# Designing a minibinder for a bacterial GNAT family N-acetyltransferase

The target is a bacterial GNAT family N-acetyltransferase.

Target sequence: MFTLRPLTETDSIEQLTALLHRAYAGLAAMGLRYTAVDQSAAVTRRRIADGLCLLAWREDALVGTITVHHPKPASSCPQFRQPDGAVLMQFGVDPVWRGYGLGSQLMDAAEDWARRQGYRRIRLDTAEPAAHLVARYAKRG

Starting binder: MLTKEQAFDLLAFIINSKADDEEDRKAAKKVIKEILRAIEKSKNGSDIEIIFFFRNSGDGRSTVIKS

Modelled complex:
């Protein structure tokens, strides 16, 4: 079973960055271009600086994460400036633990946070390679 | 076809990616709508709407995807 808690100052950003790399590695293994970025710890640190970052643990292993921000007035994207919604910045599940409901638990917690902030929406941009990935994922069952 | 668990696993996998041409965007919109439908059917009284969109390259505009 998974334990969800907010990130604290004593948590390792490097460990979190490694989890994100594992979560995104499947795109590269599928040979898809425009894969998720191999982001540095510095980029990770900036992405978790505003809002809520939850970590999911199985015993001592970090196995999942979700980060939602308040709307970003400085964003070049008008959708992310809308005041009625939080912005989903990062959402990762260790591939070893896919299919165990961790993604749902993380999203439920993010929705609870957004609701408490007074938001009615969670926004995210998404894209390539969504169509290719879903077709492959659905075939595998 | 997508289960709730498959939908969230895929969502967790693909955020912040981009589509770069119209045919890829059209195909992606169809798939994303199926993800949204799976999420909506499994919601347990949640009133939070999840909004997917593509950023249009070059001018900052976006195209919103709805179920």
């Amino acid at each position: 079973m998974f334990t969800l808690r907010p990130l604290t100052e004593t948590d390792s950003i490097e460990q979190l960055t490694a989890l994100l790399h594992r979560a995104y590695a499947g795109l590269a293994a599928m040979g898809l271009r425009y894969t998720a970025v191999d982001q540095s710890a510095a980029v990770t640190r900036r992405r978790i600086a505003d809002g809520l970052c939850l970590l999911a643990w199985r015993e001592d292993a970090l196995v999942g994460t979700i980060t939602v921000h308040h709307p970003k007035p400085a964003s070049s994207c008008p959708q992310f400036r809308q005041p009625d919604g939080a912005v989903l910045m990062q959402f990762g599940v260790d591939p070893v633990w896919r299919g165990y409901g961790l993604g749902s638990q993380l999203m439920d917690a993010a929705e609870d946070w957004a609701r408490r902030q007074g938001y009615r929406r969670i926004r995210l941009d998404t894209a390539e390679p969504a169509a290719h990935l879903v077709a492959r994922y659905a075939k595998r069952g | 076809m997508l289960t709730k668990e498959q939908a969230f696993d895929l969502l967790a996998f693909i955020i912040n990616s981009k589509a770069d041409d119209e045919e890829d965007r059209k195909a992606a919109k169809k798939v994303i709508k199926e993800i949204l439908r799976a999420i909506e059917k499994s919601k347990n009284g949640s009133d939070i709407e999840i909004i997917f969109f593509f950023r249009n390259s070059g001018d900052g505009r976006s195209t919103v995807i709805k179920s």

Every structure and every effect on binding described here is a computational prediction, not a measurement.

## Round 1: E5T, A27I and F53K

With E5T, A27I and F53K introduced, the binder's predicted affinity falls, so the starting design remains the reference. Binder E5 originally hydrogen-bonds to target G101 and S104, A27 grazes target A131, and F53 nestles among target C77, Q79, F80, L124 and D125. The variant cannot be placed reliably. Trading that aromatic ring for a charge may be costly, but no swap is isolated.

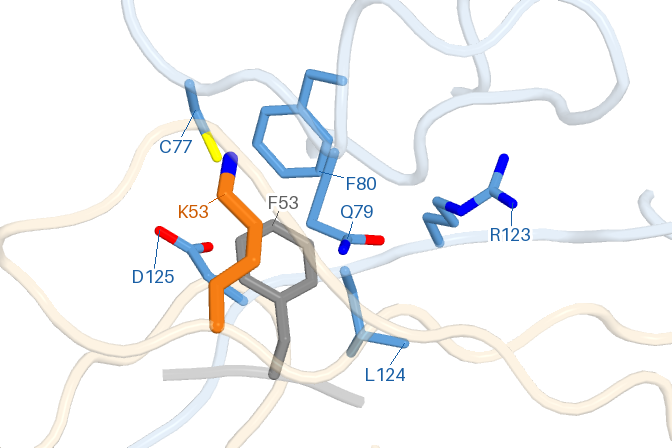
F53K overlaid on the earlier pose near target C77, Q79 and F80, with the old side chain gray, the new orange and target residues blue. Dashes in these pictures mark polar contacts in a single prediction; only those that persist from model to model count as bonds in the text.

## Round 2: D20E

For the D20E variant, binding probably persists unchanged, and the reference stands. In a binder loop, D20 has no stable partner. The longer glutamate only brushes target R33, apparently too lightly to matter.

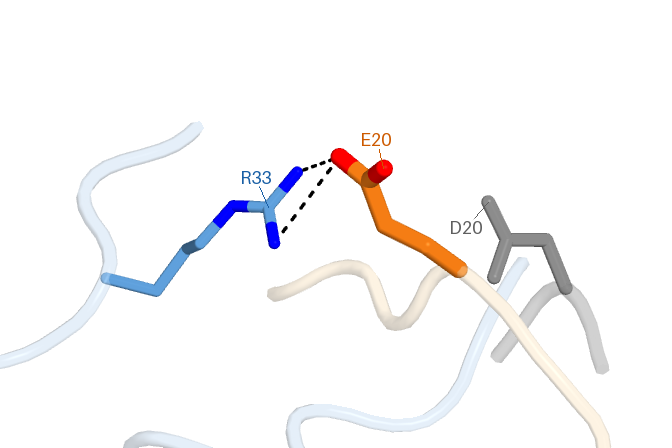
D20E beside target R33, with the old binder overlaid on the new pose.

## Round 3: I50V

The I50V variant is predicted to bind about as strongly as the reference and is not kept. On the binder's strand, either side chain skims target M107, E111, I122 and L124, suggesting that the extra carbon contributes little.

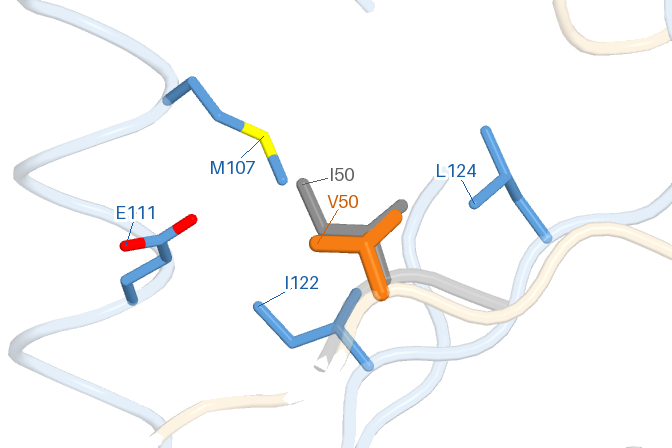
I50V near target M107, E111, I122 and L124.

## Round 4: D47A

Here D47A keeps predicted binding steady, leaving the reference in place. The binder loop gives up a salt bridge to target R115 for a faint contact, so this charge pair seems dispensable.

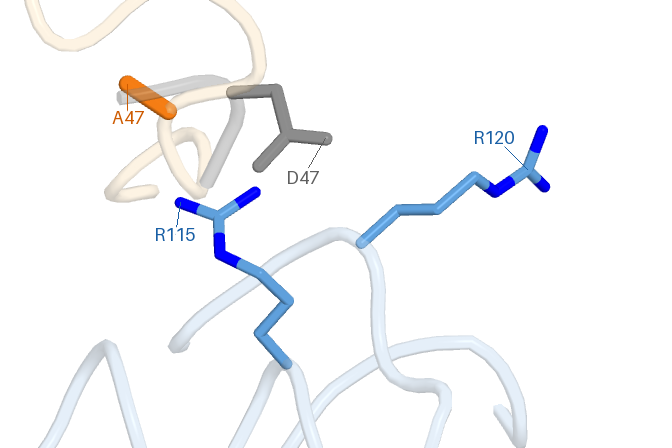
D47A near target R115 and R120.

## Round 5: E5Q, A19N and I48T

For the variant with E5Q, A19N and I48T, the modelled interface binds worse, and the swaps are dropped. In the reference, binder E5 hydrogen-bonds to the target, A19 grazes target E128, and I48 lies against target E111, R115, R120, R121 and I122. Small, polar threonine may cover their hydrocarbon portions poorly, although three swaps and no dependable structure leave the cause open.

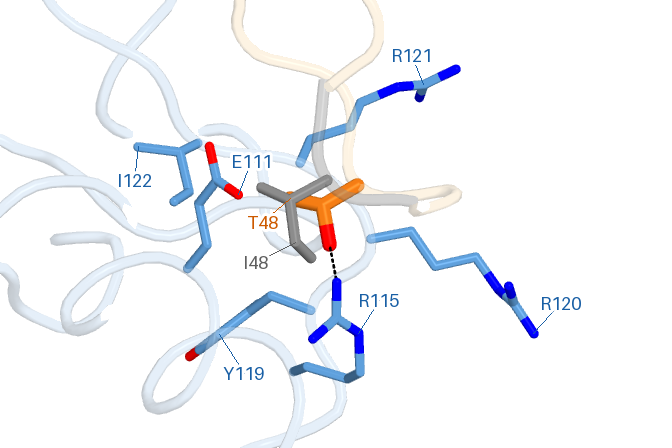
I48T among target E111, R115, R120 and I122.

## Round 6: I15N and K18V

Together, I15N and K18V make the binder bind better in the prediction, giving a new reference. On the binder's first helix, I15 rests against target L88, Q90, F91 and L124. Asparagine still meets the last two and adds hydrogen bonds to the target backbone at Q90, F91 and D125. In the following loop, K18V exchanges a backbone hydrogen bond with target E128 for packing against target A127. Satisfying backbone polar groups plausibly helps, but the credit belongs to the pair.

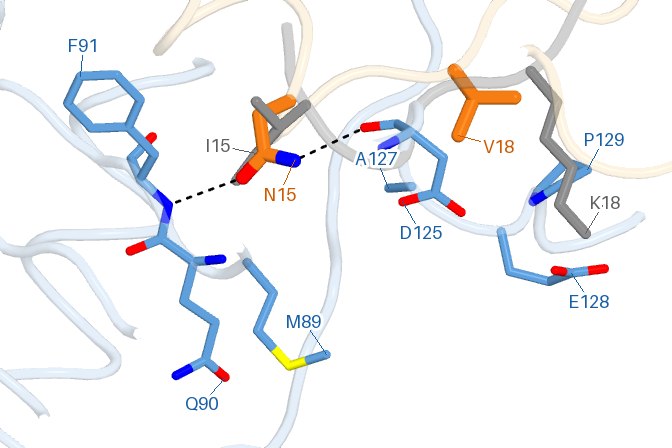
I15N and K18V near target Q90, F91, D125 and A127.

## Round 7: K43G and I48E

With K43G and I48E introduced, computed affinity falls sharply, and neither is kept. Glycine cannot form binder K43's salt bridge to target E111, while I48E puts a negative charge in a packed site beside that same glutamate. Either could hurt, but no reliable bound arrangement emerges.

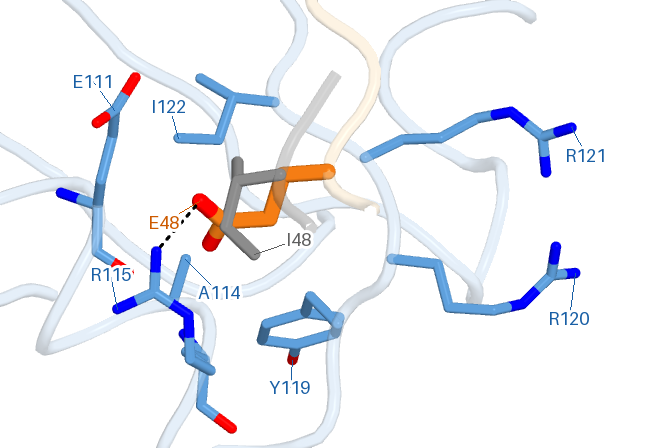
I48E among target E111, R115, R121 and I122.

## Round 8: D24E

For the D24E variant, binding is expected to stay level, so the reference holds. On the binder's second helix, D24 makes no lasting target contact, and glutamate only just reaches target G31, L32 and R33.

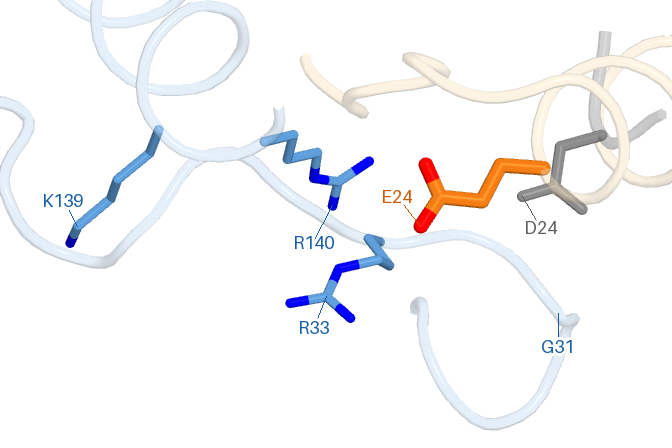
D24E near target G31 and R33.

## Round 9: L11Q and D21G

The variant with L11Q and D21G is predicted to bind less strongly and is set aside. Binder L11 sits against hydrophobic target F91 and L124, whereas D21 has no steady partner. A polar amide on that greasy patch is the likelier culprit, though the variant's placement is too uncertain to tell.

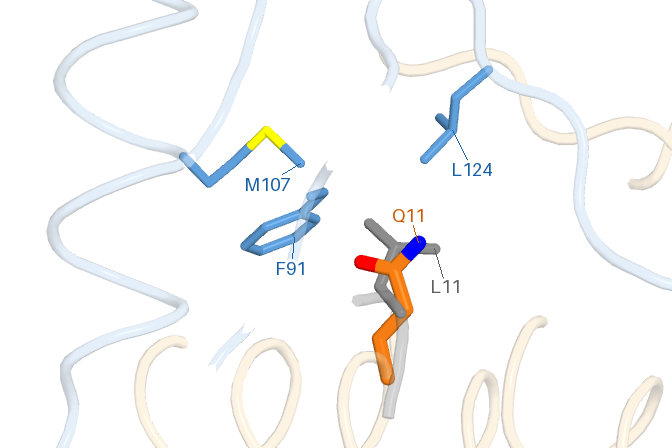
L11Q near target F91, M107 and L124.

## Round 10: F13E, N16G and S17A

Here F13E, N16G and S17A raise predicted binding, and all enter the reference. Like the phenylalanine it replaces, binder E13 contacts target L27, but it adds a salt bridge to target R98 and a hydrogen bond to target Y137. Binder position 16 touches lightly before and after, while S17A loosens contact with target Y34 and loses a backbone hydrogen bond to target A127. The new charge pairing is an attractive explanation, though it is not tested alone.

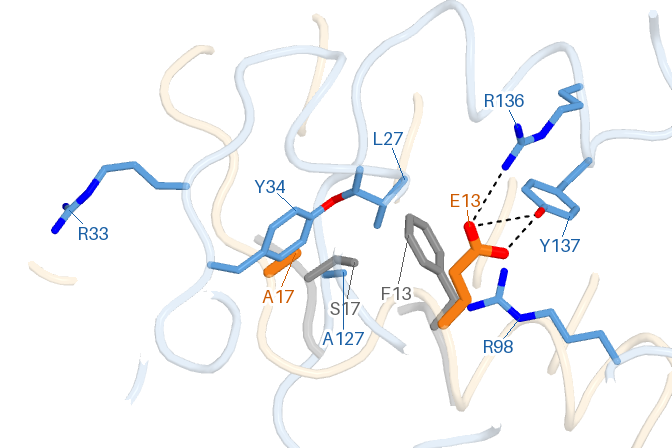
F13E and S17A near target L27, Y34, R98 and Y137.

## Round 11: D24E

For D24E on this reference, the modelled interface binds better, and the swap is kept. Aspartate grazes target L32 and E128 through A131, glutamate grazes only L32, and elsewhere binder R55 gains packing against target F80. These contacts hardly explain the gain. The same swap is neutral in round 8, so its effect appears to depend on the surrounding sequence.

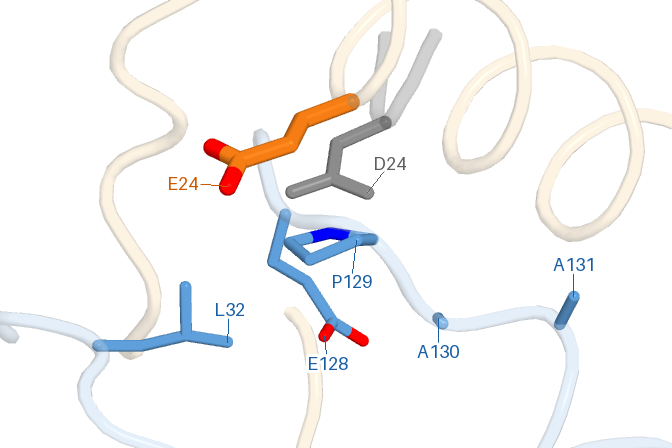
D24E near target L32, E128, P129 and A131.

## Round 12: L10V and A12K

L10V and A12K are expected to make the binder bind far worse, and both are discarded. Binder L10 has no consistent target contact, but A12 fits against target F91, G92 and V93. A long, charged lysine probably cannot occupy a methyl group's space, although there is no trustworthy complex to confirm this.

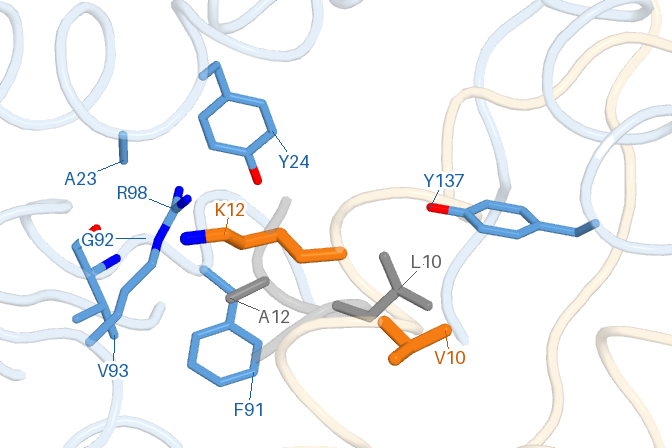
A12K and L10V with target F91, G92 and V93.

## Round 13: A19G and E49F

With A19G and E49F introduced, predicted affinity drops steeply, and the reference stays. Binder position 49 retains its backbone hydrogen bonds to target R120 and I122, but its salt bridge to target R121 becomes simple packing. A19G shifts a light contact from target A127 to Y34, and binder E5 loses its hold on target G99 through G101. Lost charge pairing and a floppier loop may both contribute.

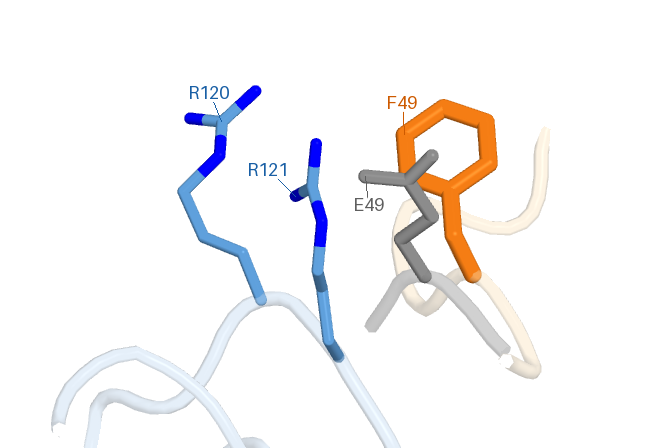
E49F beside target R120 and R121.

## Round 14: A27I

For the A27I variant, binding is predicted to improve, and it becomes the reference. Alanine on the binder's second helix has no regular target partner, whereas isoleucine reaches target L32. Binder D20 also settles against target P129. This swap stands alone, and pairing two hydrophobic side chains is the likely benefit.

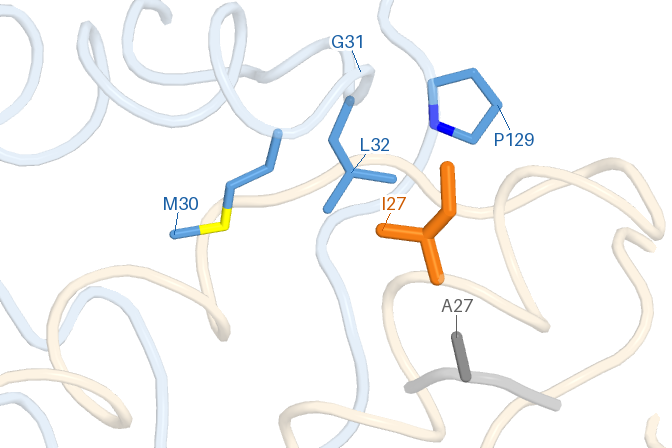
A27I near target M30, G31 and L32.

## Round 15: N15Q, A17S and E24D

The variant with N15Q, A17S and E24D is computed to bind far less strongly and is dropped. Binder Q15 still hydrogen-bonds to the target backbone, but positions 15 and 17 both lose backbone bonds to target A127. Serine also gives up alanine's packing against target L27 and L32. E24D removes the contact with target L32 and the salt bridge to target R33 seen in the current reference. The damage may well be shared.

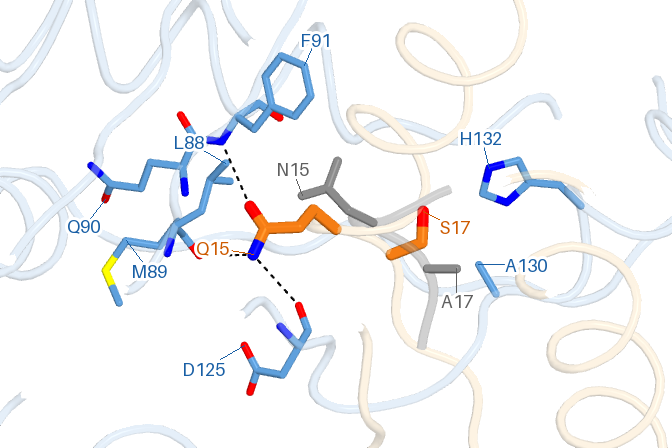
N15Q and A17S with target L88, M89, F91 and D125.

## Round 16: I14M and F53Y

Here I14M and F53Y lower predicted binding, so neither carries forward. Methionine firms up a slight contact with target L32. Tyrosine hydrogen-bonds to target R123 but loses phenylalanine's packing against target C77, F80, L124 and D125. Binder E5 also loses hydrogen bonds. The hydroxyl may draw the ring out of its niche, though I14M cannot be cleared.

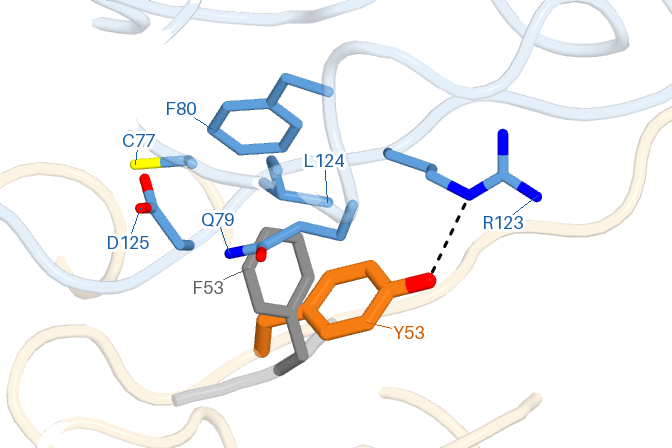
F53Y among target C77, Q79, F80 and R123.

## Round 17: I51V

For the I51V variant, the modelled interface binds no differently, and the reference is retained. Both residues lie against target R121 and R123 and pair with the target backbone at I122 and L124. Valine, also beta-branched, seems equally suited to the strand.

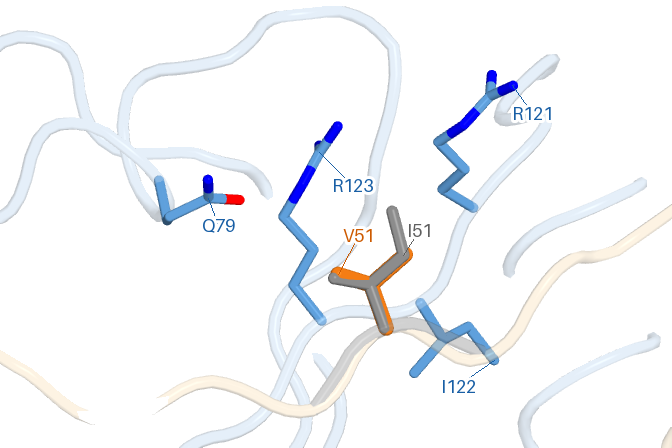
I51V near target R121, I122 and R123.

## What this target wants from a binder

The best design comes from round 14. It carries F13E, I15N, N16G, S17A, K18V, D24E and A27I, and is predicted to bind far better than the start, with a confidently modelled interface.

Final binder: MLTKEQAFDLLAEINGAVADDEEERKIAKKVIKEILRAIEKSKNGSDIEIIFFFRNSGDGRSTVIKS

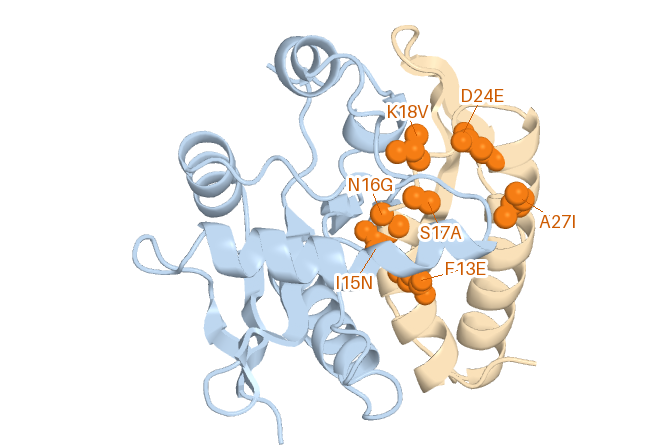
The final complex, with the target pale blue, the binder pale orange and side chains that differ from the start as orange spheres.

The predictions favor a binder strand whose positions 49, 51 and 53 pair with the backbone of target R120, I122 and L124. Along this stretch of the binder, they favor hydrophobic I48, acidic E49 facing target R121, and phenylalanine at 53 beside target C77 and F80. Binder R55 adds salt bridges to target D125 and E128. Alanine at binder position 47, or valine at 50 or 51, is tolerated.

On the binder's first helix, the favored pattern is hydrophobic F8 and L11 against target M107, F91 and L124, with a small residue at 12, an acid at 13 for target R98, and asparagine at 15 for the target backbone. Beyond it, nonpolar A17, V18 and I27 cover the target surface around L27, L32 and Y34, while binder D20 and E24 pair with target R33.

The predictions argue against polar residues at binder positions 11 and 48, bulk or charge at 12, losing the acid at 49, and lysine or tyrosine at 53. Each of these cautions is an inference from swaps made in combination.